Interviewer: Which surface of the target does this antibody Fv cover?

Designer: A patch of helices and adjoining loops on a LisH domain-containing protein from Tritrichomonadida. Every structure and outcome here is computed, with no measurements behind it.

Interviewer: The target is: MEFLTGFIQSTQQSVVDGAQELAEEKNIKQKIFNEAQEYAQLIANHIKNPDSKPPPEFPPLPLDTDNDLIEYYFVLDFLESIGLKFSPTIFRYETQRTNEFVDRAFIRDSLNLRSYDKTPLLVQLIEEIRKSQEK

The starting binder is: VH: EVQLLESGGGLVQPGGSLRLSCAASGFTSGDKVLAWVRQAPGKGLEWVSLLRVDFDQIYYADSVKGRFTISRDNSKNTLFLQMNRLRVEDTAVYFCVRRSYIHGRENFLWGRGTLVTVSS VL: DIQMTQSPSTLSASVGDRVTMTCRASQTINNELAWYQQKPGKAPKLLIYQASRLHSGIPSRFSGSGSGTEFTLTISSLQPDDVATYYCQQDVEGYTFGLGTKVEIK

Modelled complex:
């Protein structure tokens, strides 16, 4: 229980910190805090008793086409490339893809961008667009 | 389940030619890379050639450049390897490999291989 | 071409042991590395792709780690069925394989 309680509190704090950046009014902050507490309680109850009601999950993001996957990987790559500490994890969590990594081989095979270095995918795409505009 | 079926292997004299074929036994879509990989008896794996499907970009290992040609038919899931001026060191089992992406997951499909023996 | 160096060339361990093997690329390949298992007379079987992603149907005792130029395959508890040769492969430029690590039971 101690490890699990620590995990839940860390998750709540991450959500609370992000929401506080977005909220300017006390009422909005209180609503977000209350929702986080309710969600944390559902998680704790489900871990104690796996037969209990599971917490509500975020709706899964439908990634049905190659273009959907390309978009997902570009966003994830961008978030990681600018050094954000929490956003990539939250993005994975909210899209129900907690184990996802940017599949640069897929991007290389689909868009002919480089996979072998860490140049951000969006930077590479902008470079290619500017080249085609110069003729 | 999809299986890759290689054919066209056999015994050939040095300097001779063979054409390997690789056909899917079922429907496949979303292929991004088609490749040939070989393994000499008792040795490790060595890539031979690959084709990046969406861009028609072809790559060859240095050991086979100028002698081997990878291709595919226009409307079928058949990959070919034309092997010319064969040498004894080309003796190997040749595997067909397909890399595809199905529901956002990489799928590497390998055939069972076909044996090519180059000797007098 | 990117060269892949595997070590050790042969590894002997007992059933239940934690087994590790390494792969080094001659230049950065980011995370574009796959691990294969091959038993005699069989085609290679994909274990790990993208350095650390477990392929469908592969037991969870297999895991991969690393990025850039240094990569590790780990078998957390060696089983008799794991006796095989293991190859790493980069897929950035061509499909270059290492020379393999042969795993044996003592």
């Amino acid at each position: 229980m101690e490890f699990l309680t620590g995990f839940i509190q860390s998750t709540q704090q991450s959500v609370v910190d992000g929401a506080q950046e977005l909220a300017e009014e006390k009422n909005i902050k209180q609503k977000i805090f209350n929702e986080a507490q309710e969600y944390a309680q559902l998680i704790a109850n489900h871990i104690k008793n796996p037969d209990s009601k599971p917490p509500p999950e975020f709706p899964p993001l439908p990634l049905d086409t190659d273009n959907d996957l390309i978009e997902y990987y570009f966003v994830l790559d961008f978030l990681e490339s600018i050094g954000l500490k929490f956003s990539p994890t939250i993005f994975r969590y909210e899209t129900q893809r907690t184990n996802e990594f940017v599949d640069r081989a897929f991007i290389r095979d689909s868009l002919n961008l480089r996979s072998y270095d860490k140049t951000p995918l969006l930077v590479q795409l902008i470079e290619e667009i500017r080249k085609s505009q110069e003729k | 389940e999809v299986q890759l079926l290689e054919s066209g292997g056999g015994l050939v004299q040095p300097g001779g030619s063979l054409r390997l074929s690789c056909a899917a036994s079922g429907f496949t879509s979303g292929d991004k890379v088609l490749a040939w990989v070989r393994q000499a008896p008792g040795k490790g794996l060595e890539w031979v050639s690959l084709l990046r499907v969406d861009f028609d970009q072809i790559y060859y290992a240095d050991s086979v450049k100028g002698r081997f040609t990878i291709s595919r038919d226009n409307s079928k899931n058949t990959l070919f390897l034309q092997m010319n001026r064969l040498r004894v060191e080309d003796t190997a089992v040749y595997f067909c490999v397909r890399r595809s992406y199905i529901h956002g997951r990489e799928n590497f499909l390998w055939g069972r291989g076909t044996l090519v023996t180059v000797s007098s | 071409d990117i060269q892949m160096t595997q070590s050790p060339s042969t590894l002997s361990a007992s059933v239940g042991d934690r087994v590790t093997m390494t792969c080094r690329a001659s230049q950065t390949i980011n995370n574009e590395l796959a691990w294969y298992q091959q038993k005699p007379g069989k085609a290679p079987k994909l274990l790990i792709y993208q350095a650390s992603r477990l392929h469908s149907g592969i037991p969870s005792r297999f895991s991969g780690s690393g990025s850039g130029t240094e990569f590790t395959l780990t078998i957390s508890s060696l089983q008799p069925d794991d006796v095989a040769t293991y190859y790493c492969q980069q897929d950035v430029e061509g499909y270059t394989f290492g020379l393999g690590t042969k795993v044996e039971i003592k």

Designer: Numbering runs sequentially along each chain. Binder residues carry VH or VL; unprefixed ones are the target's. Each trial starts from the baseline, the best design so far.

Interviewer: The starting binder has no reliable placement, so its contacts are unknown. Does VH R52→E/F55→H improve affinity?

Designer: No, predicted affinity drops. The variant has no reliable placement either, leaving the cause open.

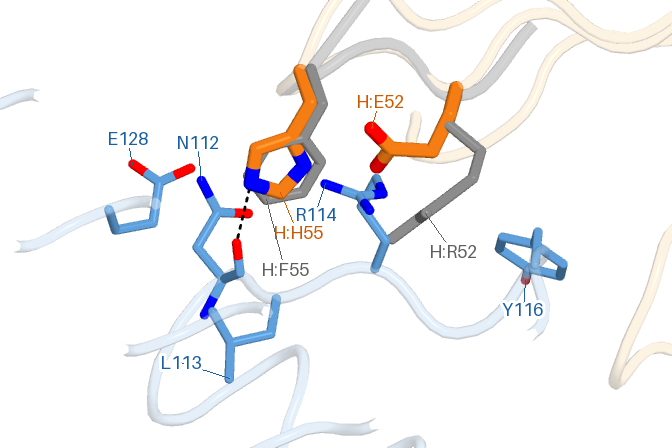
VH R52→E/F55→H near target N112 and R114, with the old binder laid onto the new pose; old side chains are gray, new ones orange and target residues blue. The close-ups each come from a single predicted structure, whose polar contacts are dashed; the text counts only contacts that most of the models share.

Interviewer: Would VL D91→Y be preferred over the baseline?

Designer: Yes, it is predicted to bind better, and it carries forward. A credible pose emerges, with VL Y91 against A105 and its backbone hydrogen-bonded to R108. A ring probably suits that small nonpolar side chain better than a carboxylate does.

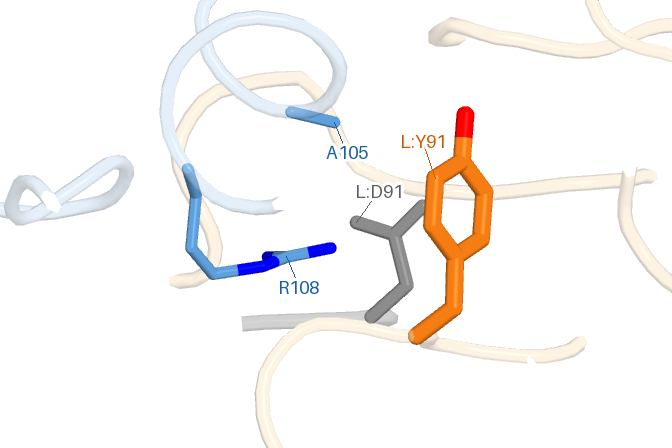
VL D91→Y beside target A105 and R108.

Interviewer: VH K32 forms a salt bridge with D66, VH R99 another with D109, and VL Y91 covers A105. Is binding lower or higher after VH K32→L/R99→Y with VL Y91→Q?

Designer: Far lower, by prediction, and the pose becomes uncertain. Removing two positive partners of target acids is a plausible cause, though the tyrosine goes too.

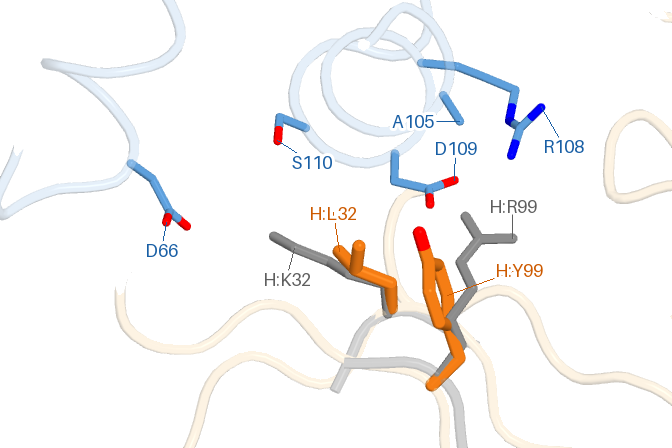
VH K32→L/R99→Y near target D66 and D109, laid onto the earlier pose.

Interviewer: VH R52 hydrogen-bonds to N112 and the R108 backbone, and VH Y101 to the F106 backbone. Would VH R52→K/Y101→F, with VL Y91→R beside A105, tighten or loosen the grip?

Designer: Loosen it greatly, in the model, with no dependable pose. Lysine offers fewer hydrogen bonds, phenylalanine lacks the hydroxyl, and the new arginine might repel R108. Any could contribute.

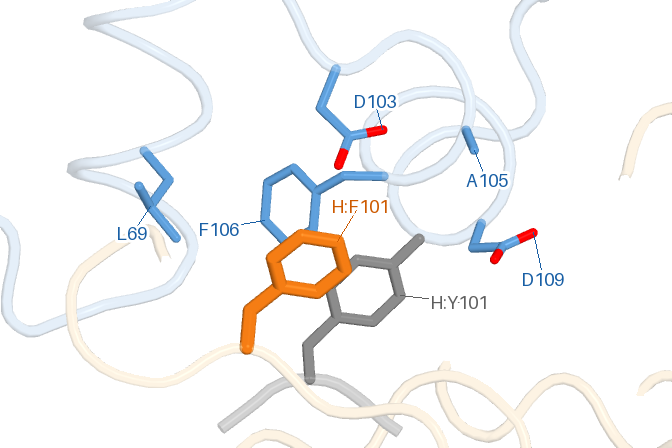
VH Y101→F near target F106 and D109.

Interviewer: VL N30 grazes R104, S115 and Y116. Is the effect of VL N30→M positive, negative or null?

Designer: Essentially null for predicted affinity, so the baseline stays. Methionine lies against Y116 and K118, but added contact alone brings no clear gain.

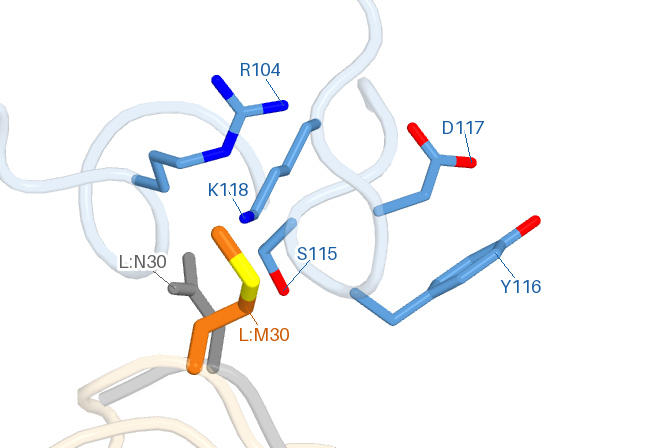
VL N30→M near target Y116 and K118.

Interviewer: VH F55 rests on S110, L111 and N112, VH G104 skims L69 and Y73, and VL E32 pairs with R108. Is VH F55→S/G104→L with VL E32→M harmful or helpful?

Designer: Very harmful, the predictions suggest, and no trustworthy pose remains. Giving up both aromatic packing and a salt bridge may explain it.

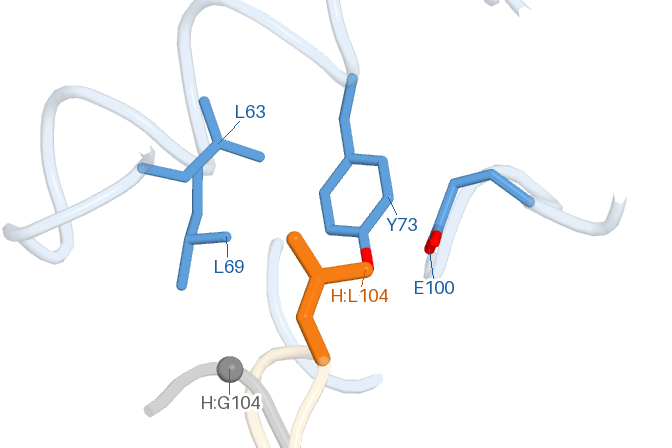
VH G104→L near target L69 and Y73.

Interviewer: VH D54 only brushes D109. Does VH D54→R/F55→W/G104→R, which also replaces that same phenylalanine and glycine, improve affinity?

Designer: No, computed affinity drops. Three larger side chains might crowd the interface, but the placement is too uncertain to tell.

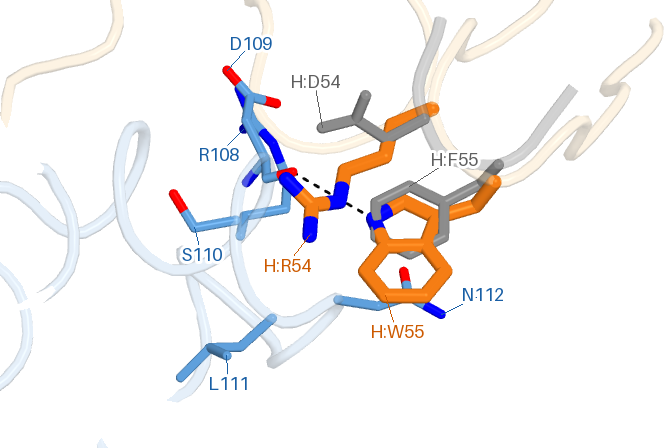
VH D54→R/F55→W near target D109, L111 and N112.

Interviewer: VL V92 sits against Y116. Would VL V92→I be preferred?

Designer: No, the baseline is predicted to bind better. One extra carbon leaves the pose unresolved, and the contacts don't explain why.

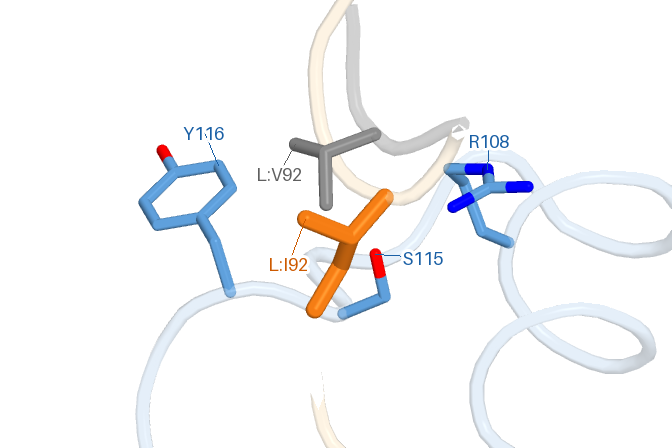
VL V92→I near target S115 and Y116.

Interviewer: VH S29 has no stable contact, VL N30 has only glancing ones, and VL Q50 touches F101 and hydrogen-bonds to D103. Is binding lower or higher after VH S29→D with VL N30→M/Q50→Y?

Designer: Higher, as modelled, and all three carry forward. VL Y50 lies against F101 and D103 and hydrogen-bonds to the V102 and R104 backbones. VL M30 meets Y116, D117 and K118, VH D29 stays unengaged, and VL R53 loses its salt bridge with E100. Since methionine alone changes little, the tyrosine is a plausible contributor, but its effect isn't isolated.

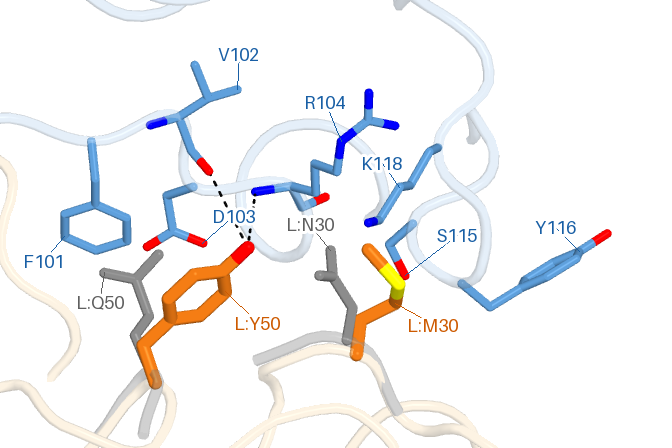
VL N30→M/Q50→Y near target F101, D103, Y116 and K118.

Interviewer: VH R52 engages R108, D109 and N112, VH Y101 covers D103 and F106, and VL Y50 covers F101. Would VH R52→H/Y101→K with VL Y50→R tighten or loosen the grip?

Designer: Loosen it sharply, by prediction, with no settled pose. Flexible cations probably replace the two rings poorly, and histidine lacks arginine's reach.

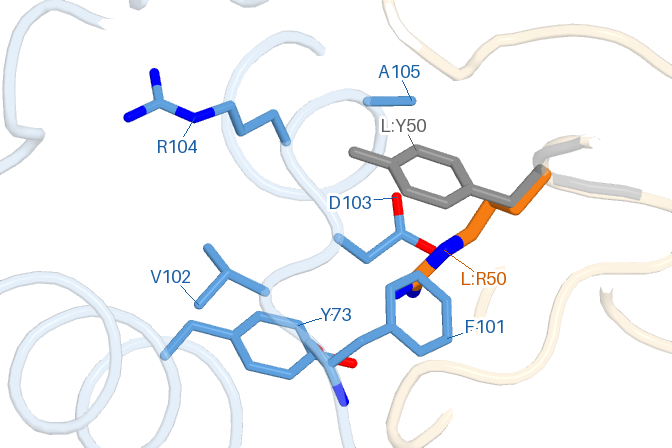
VL Y50→R near target F101 and D103, laid onto the earlier pose.

Interviewer: VH G30 has no lasting contact, while VH E106 presses against D103. Is the effect of VH G30→S/E106→S positive, negative or null?

Designer: Positive for predicted affinity, making this the baseline. VH S30 hydrogen-bonds to D66, and VH S106 scarcely reaches D103. The gain may come from the new bond, relief of repulsion between two acids, or both.

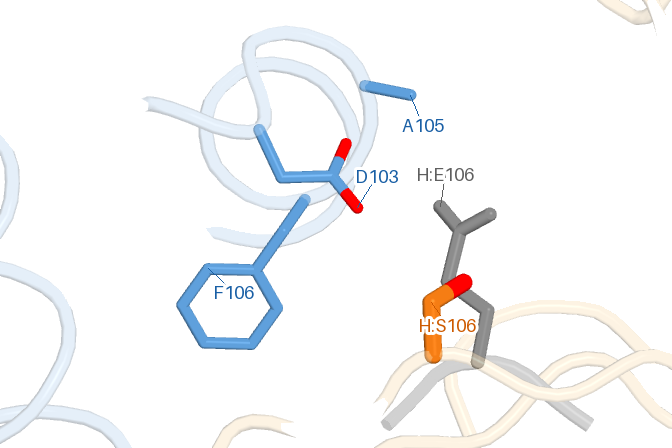
VH E106→S near target D103.

Interviewer: VH S30 bonds to D66, VH F55 rests around L111, and VL Y50 meets F101 and D103. Is VH S30→D/F55→Y with VL Y50→E harmful or helpful?

Designer: Apparently very harmful to computed binding. The pose is unreliable, but the new acids would presumably face D66 and D103 and be repelled.

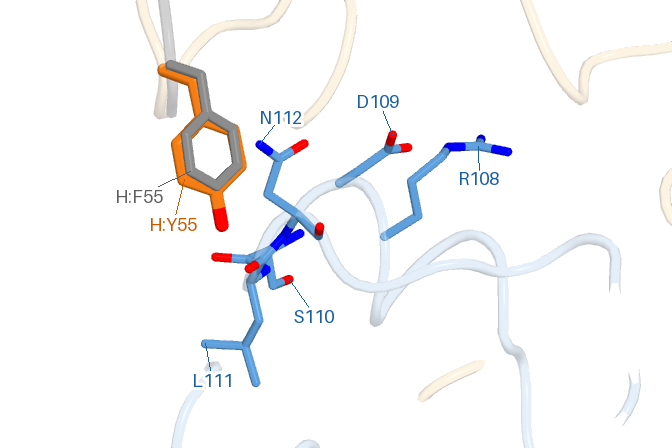
VH F55→Y near target S110, L111 and N112, laid onto the earlier pose.

Interviewer: VH K32 bridges to D66 and touches D109. Does VH K32→Y improve affinity?

Designer: No, predicted affinity falls steeply, and no convincing pose survives. This single swap isolates the position: lysine's positive charge likely suits those two acids in a way a bulky neutral ring cannot.

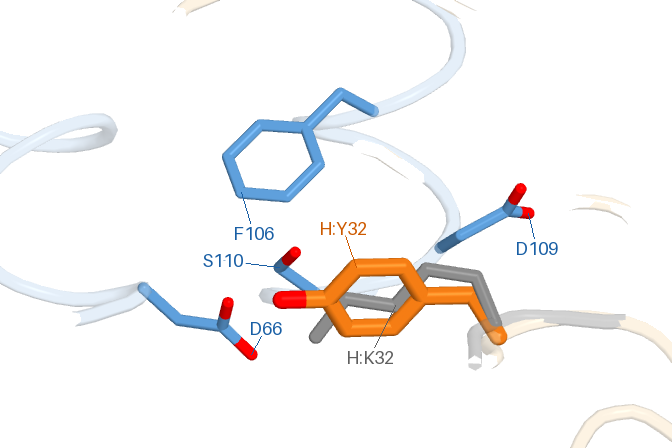
VH K32→Y near target D66 and D109, laid onto the earlier pose.

Interviewer: VH F55 contacts S110 through N112, VL Y50 contacts F101 through R104, and VL V92 contacts Y116. Would VH F55→W with VL Y50→N/V92→I be preferred?

Designer: No, neither design is expected to bind better, so the baseline stays. VH W55 touches L111 and N112 and bonds to the D109 backbone, VL N50 bonds to D103, and VL I92 meets S115 and Y116. Losses may offset these: the VH K32 salt bridge, the VH Y101 bond to F106, and VL Y91's contact with A105.

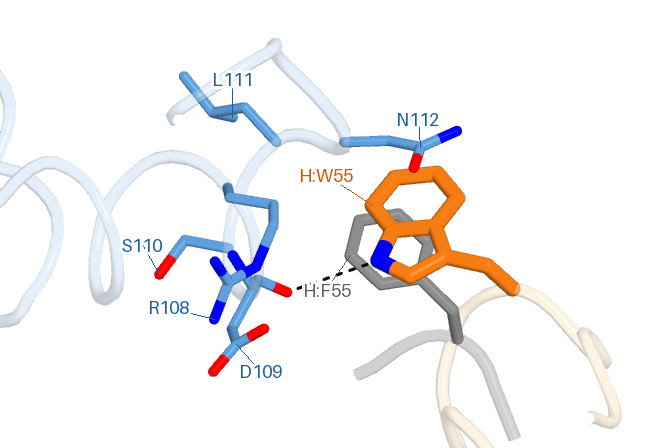
VH F55→W near target D109, L111 and N112.

Interviewer: VH H103 grazes L63 and R97, VL M30 spans Y116 through K118, and VL Y50 holds the F101 loop. Is binding lower or higher after VH H103→Q with VL M30→Y/Y50→I?

Designer: Lower, in the prediction. VH Q103 has no stable partner, VL Y30 shifts to R104, and VL I50 keeps only D103. VL R53 trades its N99 backbone bond for the E100 salt bridge. Reduced contact with both loops is a likely reason.

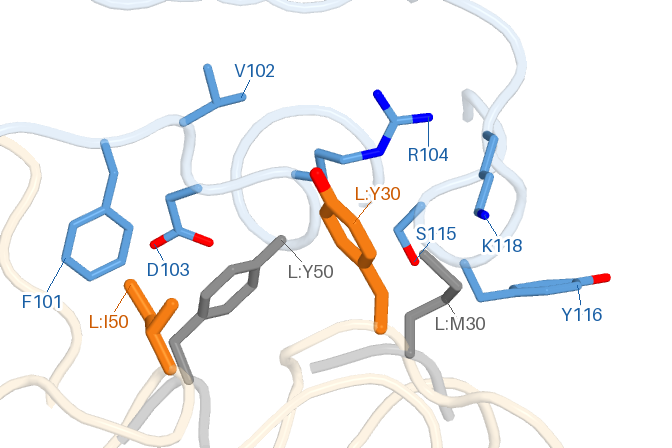
VL M30→Y/Y50→I near target F101, D103, R104 and Y116.

Interviewer: VL V92 touches Y116, while VL E93 and VL G94 have no steady partners. Would VL V92→I/E93→H/G94→L tighten or loosen the grip?

Designer: Tighten it, by prediction, and all three are kept. VL I92 retains Y116 and hydrogen-bonds to R108 through its own backbone, while VH F55 gains contact with D109. VL H93 and VL L94 remain unengaged. Since isoleucine alone hurts an earlier baseline, context seems to matter; its neighbours may reshape the loop.

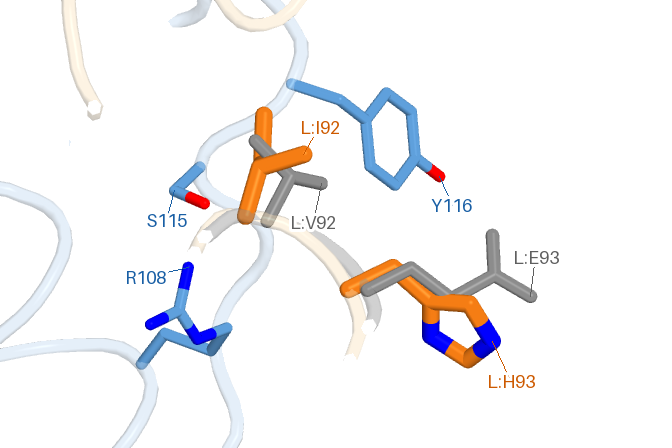
VL V92→I/E93→H near target R108, S115 and Y116.

Interviewer: Which design is best overall?

Designer: That one, predicted to bind far better than the start, with a confidently modelled interface. It carries VH S29→D/G30→S/E106→S and VL N30→M/Q50→Y/D91→Y/V92→I/E93→H/G94→L.

Its sequence is: VH: EVQLLESGGGLVQPGGSLRLSCAASGFTDSDKVLAWVRQAPGKGLEWVSLLRVDFDQIYYADSVKGRFTISRDNSKNTLFLQMNRLRVEDTAVYFCVRRSYIHGRSNFLWGRGTLVTVSS VL: DIQMTQSPSTLSASVGDRVTMTCRASQTIMNELAWYQQKPGKAPKLLIYYASRLHSGIPSRFSGSGSGTEFTLTISSLQPDDVATYYCQQYIHLYTFGLGTKVEIK

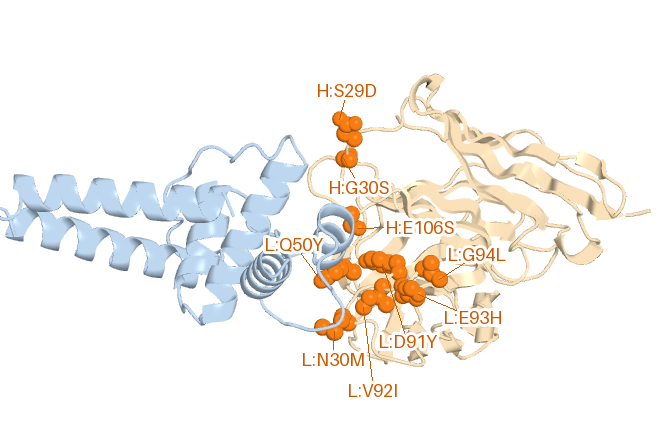
The whole final complex, with the target pale blue, the binder pale orange and side chains that differ from the start as orange spheres.

Interviewer: What does this target want from a binder?

Designer: The predictions favor matched charges: lysine at VH 32 for D66 and glutamate at VL 32 for R108, with arginine at VH 52 supplying hydrogen bonds. They favor aromatic rings at VL 91 over A105, VL 50 over F101, VH 101 over F106 and VH 55 along D109 through N112. Nonpolar side chains at VL 30 and VL 92 cover Y116, though their value depends on accompanying swaps.

They disfavor acids facing D66 or D103, although VH D54 remains near D66, and combinations that strip out salt bridges or several rings. The evidence is clearest for VH K32 and VL Y91, where single swaps isolate the effect; most other preferences are inferred from grouped swaps.